Interviewer: The target is a bacterial HNH endonuclease, or possibly one domain of it: MSNSWNIPLWLELEVRQRDKRCVYCGIEFTSSRISKKTAPSWEHIINDAKIITRENIALCCCSCNASKGQKELSVWLESKYCQEKNINKDTVSLIIKQALENK
The starting binder is a nanobody: EVQLLESGGGEVQPGGSLRLSCAASGFTLSNDHLSWYRQAPGKQREWVSVIYDKGRTYYAESVKGRFTISRDNAKNTLYLQMSSLRAEDTAVYYCVRLVLDEGSENYYSIDYWGQGTLVTVKP

Computed backbone of the complex, before any changes:
Amino acid sequence: MSNSWNIPLWLELEVRQRDKRCVYCGIEFTSSRISKKTAPSWEHIINDAKIITRENIALCCCSCNASKGQKELSVWLESKYCQEKNINKDTVSLIIKQALENK
Amino acid sequence: EVQLLESGGGEVQPGGSLRLSCAASGFTLSNDHLSWYRQAPGKQREWVSVIYDKGRTYYAESVKGRFTISRDNAKNTLYLQMSSLRAEDTAVYYCVRLVLDEGSENYYSIDYWGQGTLVTVKP
């Protein structure tokens, strides 16, 4: 689900400074003009487009975004995709760890 | 031709103040979102502050309460008033305009980087 145009500019600036790598798999982002596979995409950690906060808005790679889709985070972390890429509660970025703690 | 020229940098003691200026040419400041970025030695450029085309302002948490972004539309000039400066604020400071990048994620990008102005806060 993409709703990136509801992201206010100040939050975009803050999140782009915070999330230099995919919050899930850790791959470094590049410009979408270079590769869409390593370009950042907007991620709502809780899959609700109305929750536009620094705690719920993050950047992830296209691959993780497509795999997670609309799944609840804790459910998705148990998926084959996450297992194969070593994506779990211990390897994700700090913002994701915090989201898991604050359910 | 779009140009942004930063000035006002220098050496300052911790707790001190500086005002940075940014003279714009080739466009009218009041029509664009304007921002300050900085780059500390050995680090990536980081966002500091933004002023919207309508005048609303926002700040990175690390500078909130200490820095004030403003502009003077008559002089076509953007400012950053810095106070309570810390060693961590040492960086080259850049003023930029933010341009909507029409890629798939509707994010803003920067179409011009000037030379910047060096701020050194002595340890």
How does it sit?

Designer: The structures are predictions, and every verdict on binding comes from scoring them, not from measurement. Numbering runs sequentially along each chain, with no antibody scheme.

The binder's His33, Trp47, Val50, Tyr52, Tyr58 and Leu98 cover a target helix bearing the hydrophobic Leu9, Trp10 and Leu13. In the CDR3 loop, Tyr107 and Tyr108 meet that helix's Glu12 and Arg16, while Glu105 and Asn106 reach the target's Ser4, Trp5 and Trp42.

Interviewer: What do Y58N, E105P and Y108H do together?

Designer: That candidate ranks worse than the start, which remains the current lead. The swaps alter residues touching the target's helix, Ser4 and Trp42, but no reliable pose emerges to show what replaces those contacts.

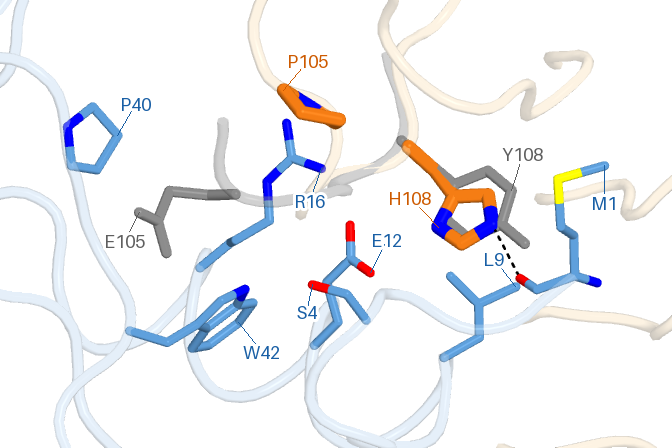
Y108H and E105P, with old side chains gray and new ones orange, beside target Ser4, Glu12, Arg16 and Trp42 in blue. Dashes in these pictures mark polar contacts in a single prediction; only those that persist from model to model count as bonds in the text.

Interviewer: And S104N with Y107F, both in CDR3?

Designer: This is far superior by the score and becomes the current lead. Phe107 keeps tyrosine's contacts with target Glu12 and Arg16 and adds Pro40, Ser41, Trp42 and Leu59. Position 104 only grazes the target before and after. Shedding the hydroxyl may let the ring settle into a largely nonpolar pocket, though neither swap appears alone.

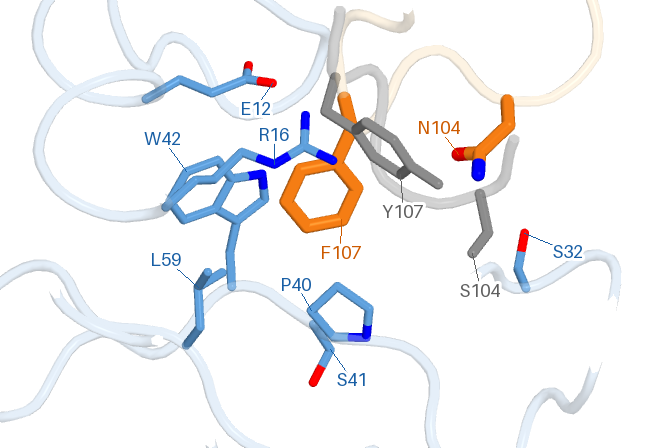
Y107F and S104N near target Ser32, Pro40, Trp42 and Leu59.

Interviewer: How about Y58N and Y108H on that background?

Designer: They are expected to reduce affinity. Asn58 in CDR2 still touches target Trp10, and His108 adds a hydrogen bond to target Glu12, but several contacts with the target's N-terminus disappear. Asparagine may cover tryptophan less well than an aromatic ring does.

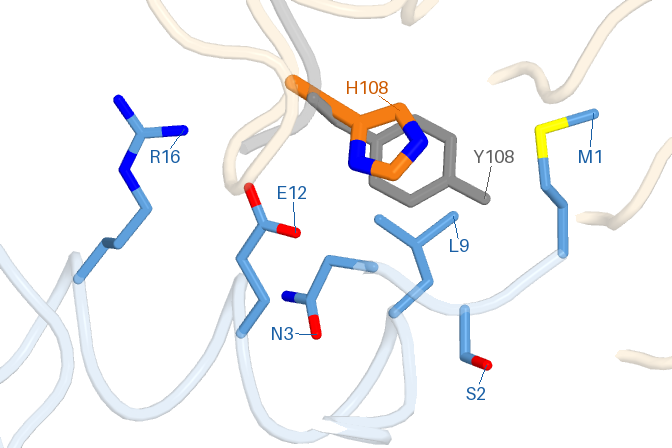
Y108H beside target Leu9, Glu12 and Arg16.

Interviewer: Suppose G103D joins Y58N and Y108H.

Designer: The candidate also ranks worse than the current lead. In CDR3, Asp103 forms a salt bridge with target Arg33, where glycine has no lasting contact. However, binder Leu100 and Glu105 lose their hold on target Asn3 and Ser4.

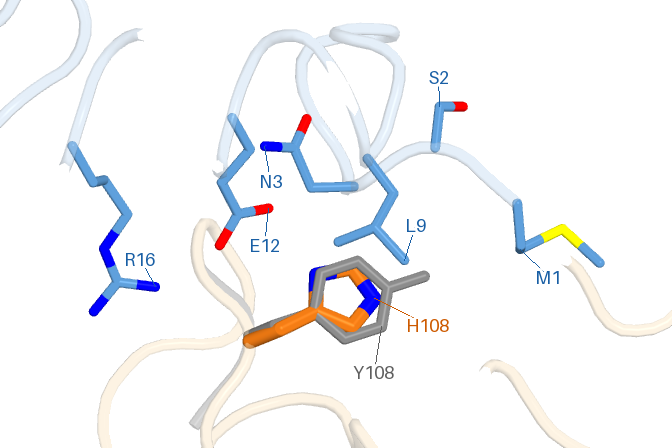
Y108H with target Asn3, Leu9, Glu12 and Arg16.

Interviewer: What happens with Y52F, Y58W and F107M?

Designer: They are expected to hurt a great deal. Met107 misses target Leu59, and Phe52 lacks the hydroxyl that bonds to the backbone of target Trp10, although Trp58 gains a bond to target Glu14. Flexible methionine may fill the pocket less well than a ring, but the effects are mixed together.

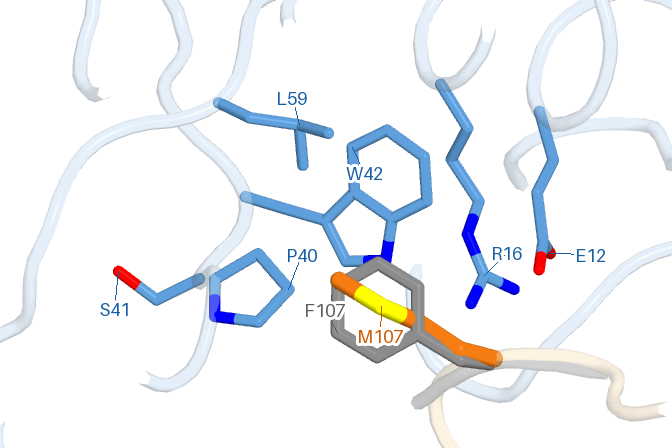
F107M among target Pro40, Trp42 and Leu59.

Interviewer: And T57A, E105G and Y108H?

Designer: The rank is about the same, so the current lead stays. Position 57 in CDR2 makes no steady contact either way, and Gly105 keeps the backbone bonds to target Ser4, suggesting that the glutamate side chain is dispensable. His108 adds its bond to target Glu12, while binder Asn106 stops resting against target Trp5.

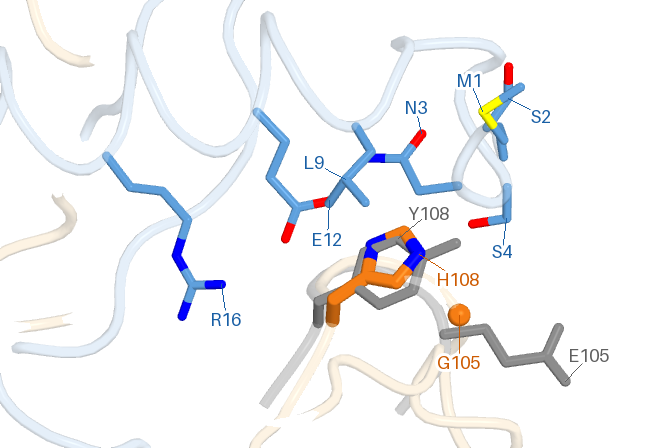
Y108H and E105G near target Ser4, Glu12 and Arg16.

Interviewer: What of Y52F, E105T and N106I?

Designer: That set is far inferior by the score. In the current lead, Asn106 hydrogen-bonds to target Ser4 and Trp5, which isoleucine's side chain cannot do. That could matter, but the candidate has no dependable pose to confirm it.

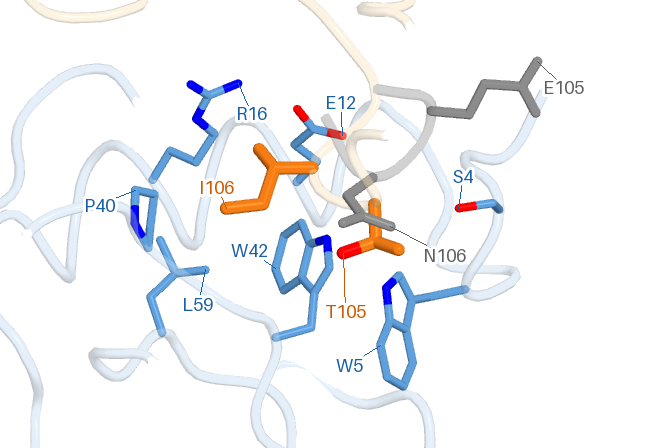
N106I and E105T laid onto the earlier design's pose, near target Ser4, Trp5 and Trp42.

Interviewer: How do L100T and F107L fare?

Designer: They rank far worse. Thr100 in CDR3 gives up leucine's contact with target Asn3, and Leu107 no longer reaches target Ser41 or Leu59. As with methionine, being hydrophobic may not be enough without the ring's shape, though the swap at 100 could share the blame.

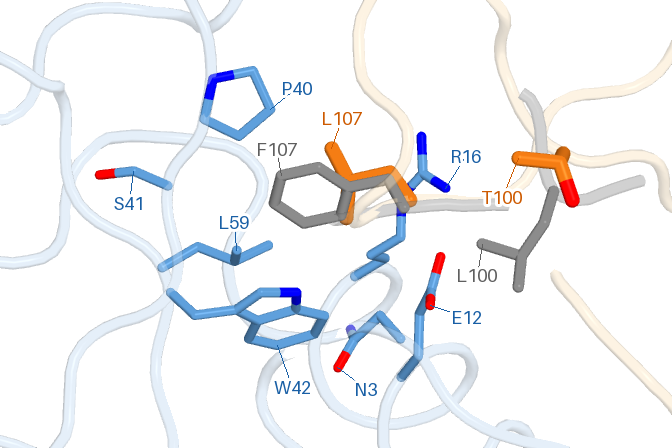
F107L and L100T with target Asn3, Ser41, Trp42 and Leu59.

Interviewer: Consider Y52D, L98I and Y108H.

Designer: Predicted affinity hardly moves, and none is kept. Asp52 abandons tyrosine's contacts with target Leu9 and Trp10, Ile98 in CDR3 covers target Leu9 and Leu13 as leucine does, and His108 again bonds to target Glu12. Tyr52 may matter less than its contacts suggest.

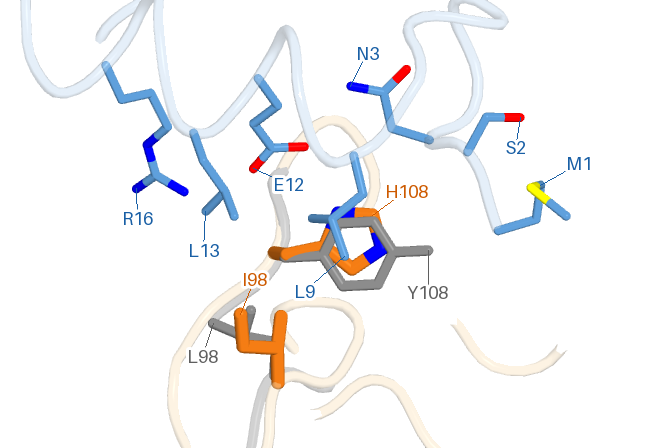
Y108H and L98I against target Leu9, Glu12 and Leu13.

Interviewer: What about H33V, L98Y and F107L?

Designer: These are expected to reduce affinity sharply. His33 in CDR1 and Leu98 both lie against target Leu9 in the current lead, so shrinking one and enlarging the other may spoil that fit, just as the ring at 107 goes. With no trustworthy pose, this remains conjecture.

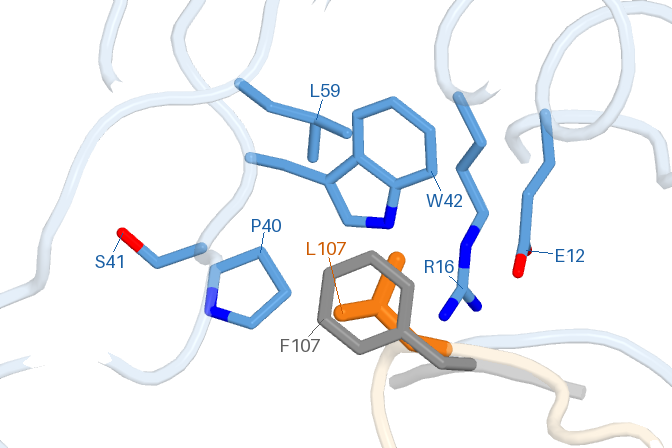
F107L with target Pro40, Ser41, Trp42 and Leu59.

Interviewer: And just G103D with Y108H?

Designer: That is roughly level by the score, and the current lead holds. The new salt bridge to target Arg33 and bonds to Ser32 and Glu12 may be offset by losses at its Asn3 and Ser4. The earlier candidate with these swaps plus Y58N ranks worse, which points to a cost for Asn58 in this setting.

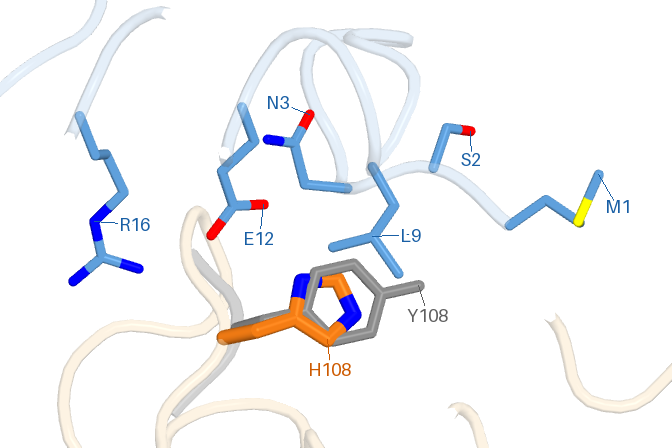
Y108H alongside target Leu9, Glu12 and Arg16.

Interviewer: What if it is G103D, E105P and Y108H?

Designer: This ranks better, and all three swaps enter the current lead. Asp103 and His108 make the same new contacts as in the previous candidate, so E105P is the difference. Pro105 merely brushes target Asn3, whereas Glu105 bonds through its backbone to target Ser4, so direct contacts don't explain the gain. Proline may stiffen the loop in a useful shape. Context probably matters, since the very first candidate carries it too.

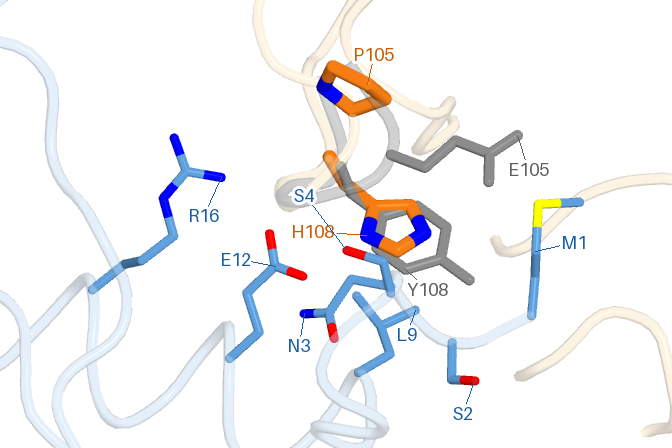
Y108H and E105P near target Asn3, Ser4, Glu12 and Arg16.

Interviewer: From there, what do Y58N and L98I do?

Designer: They leave the rank about where it is and are not adopted. Ile98 retains leucine's contacts, but Asn58 leaves target Trp10. The pose shifts, moving the binder's framework Trp47 from target Leu13 onto Trp10 and pairing binder Asp101 with target Arg16, which may compensate.

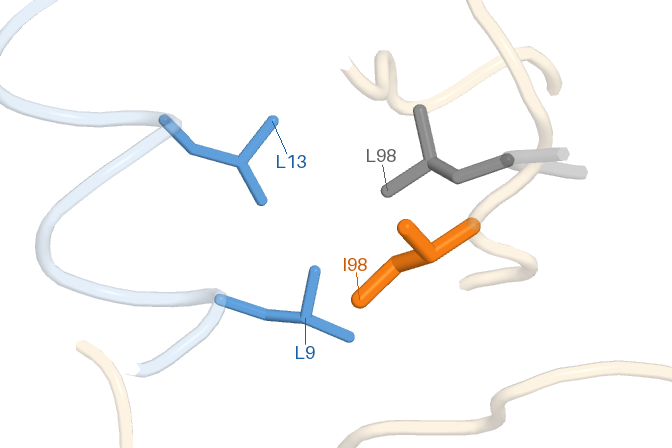
L98I beside target Leu9 and Leu13.

Interviewer: And V50I with H108R?

Designer: The pair is much inferior by the score. Ile50 in CDR2 adds contact with target Leu9. Arg108 keeps the backbone bonds but loses histidine's packing and side-chain bond with target Glu12. Despite its complementary charge, arginine may be too long here, though crowding by Ile50 is also possible.

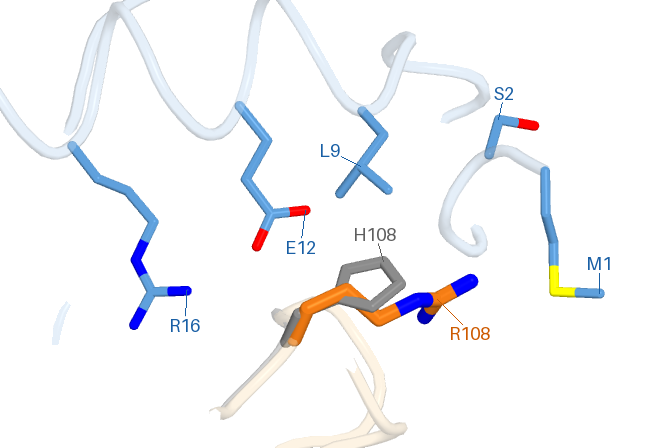
H108R near target Leu9, Glu12 and Arg16.

Interviewer: How does Y58I with N104L come out?

Designer: It ranks far worse. Ile58 still touches target Trp10, and Leu104 sits against target Ser32 and Pro40, which asparagine only skims. Elsewhere, binder Trp47 loses target Glu14, and binder Tyr52 loses a bond to the helix. These modest changes don't readily explain so large a drop.

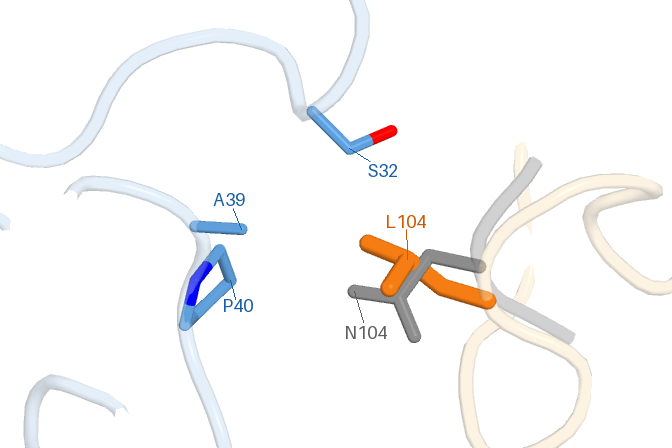
N104L with target Ser32, Ala39 and Pro40.

Interviewer: What about Y52D and K54S in CDR2?

Designer: They are expected to make little difference and are not carried forward. Position 54 has no stable contact either way, and Asp52 loses tyrosine's hold on target Leu9 and Trp10. Once more, Tyr52 looks replaceable.

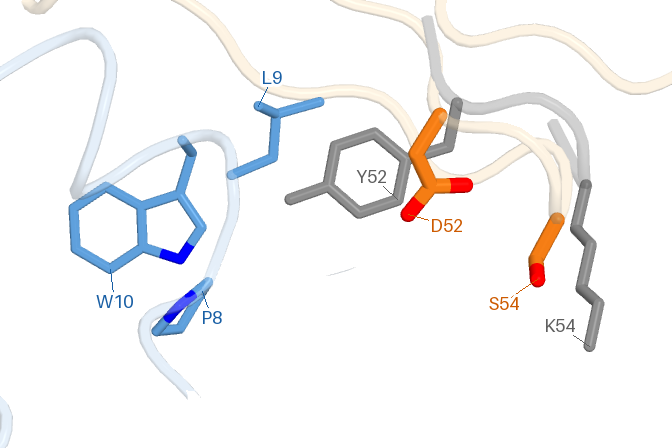
Y52D and K54S near target Pro8, Leu9 and Trp10.

Interviewer: And Y58H with H108S?

Designer: Those are expected to hurt badly. His58 still meets target Trp10. Ser108 preserves the hydrogen bonds but no longer presses against target Leu9 and Glu12. That suggests position 108 needs a ring's bulk as well as its bonds, although His58 may contribute to the drop.

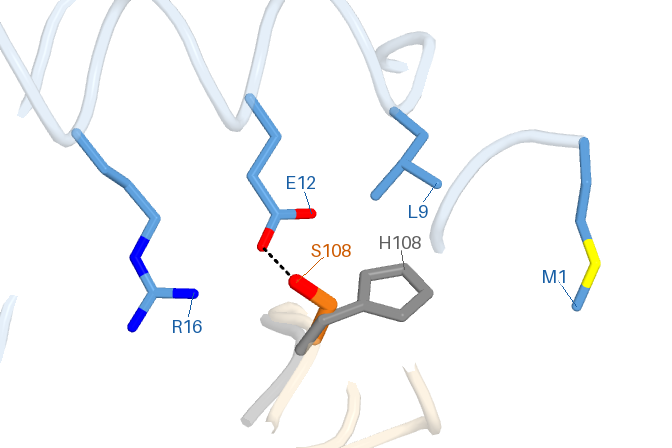
H108S beside target Leu9, Glu12 and Arg16.

Interviewer: What do Y52L and N106F give?

Designer: A candidate that is inferior by the score. Leu52 touches target Leu9 without tyrosine's hydrogen bonds. Phe106 keeps its backbone bonds but trades asparagine's bond to target Ser4 for simple packing. Since Tyr52 seems replaceable, I suspect position 106, but no candidate isolates it.

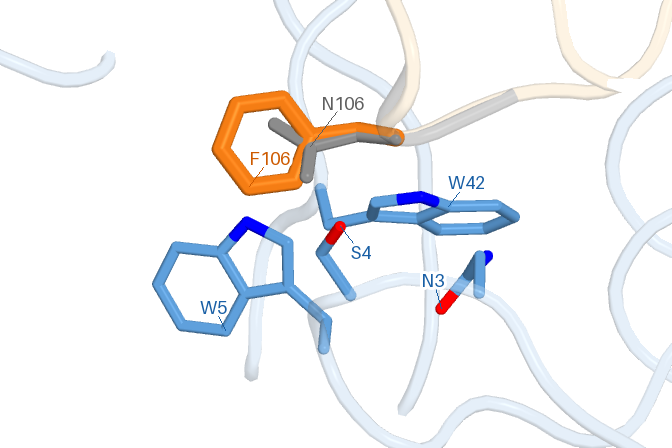
N106F among target Asn3, Ser4, Trp5 and Trp42.

Interviewer: Which design is best overall?

Designer: The one carrying G103D, S104N, E105P, Y107F and Y108H: EVQLLESGGGEVQPGGSLRLSCAASGFTLSNDHLSWYRQAPGKQREWVSVIYDKGRTYYAESVKGRFTISRDNAKNTLYLQMSSLRAEDTAVYYCVRLVLDEDNPNFHSIDYWGQGTLVTVKP
It ranks far better than the start, and its predicted interface is moderately confident.

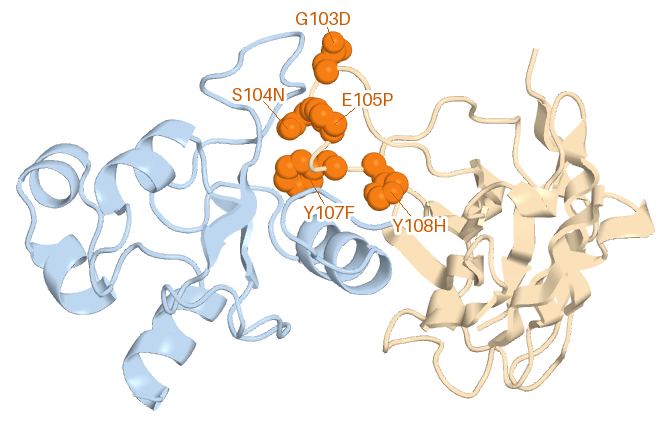
The whole final complex, with the target pale blue, the binder pale orange and the side chains that differ from the start as orange spheres.

Interviewer: So what does this target want from a binder?

Designer: The predictions favor hydrophobic cover for its Leu9, Trp10 and Leu13, supplied by the binder's Trp47, Val50, Tyr58 and Leu98, with His33 alongside. Isoleucine appears tolerable at 98, as does aspartate at 52.

In CDR3, they favor phenylalanine at 107 for the pocket formed by target Pro40, Trp42 and Leu59, and histidine or tyrosine at 108 against target Leu9 and Glu12. Polar Asn106 suits the target's N-terminal loop, and Pro105 is favored in the company of Asn104 and an Asp103 that pairs with target Arg33.

They argue against methionine or leucine at 107, serine or arginine at 108, hydrophobic residues at 104 or 106, and most replacements of Tyr58. Those swaps all come bundled with others, so each warning is an inference.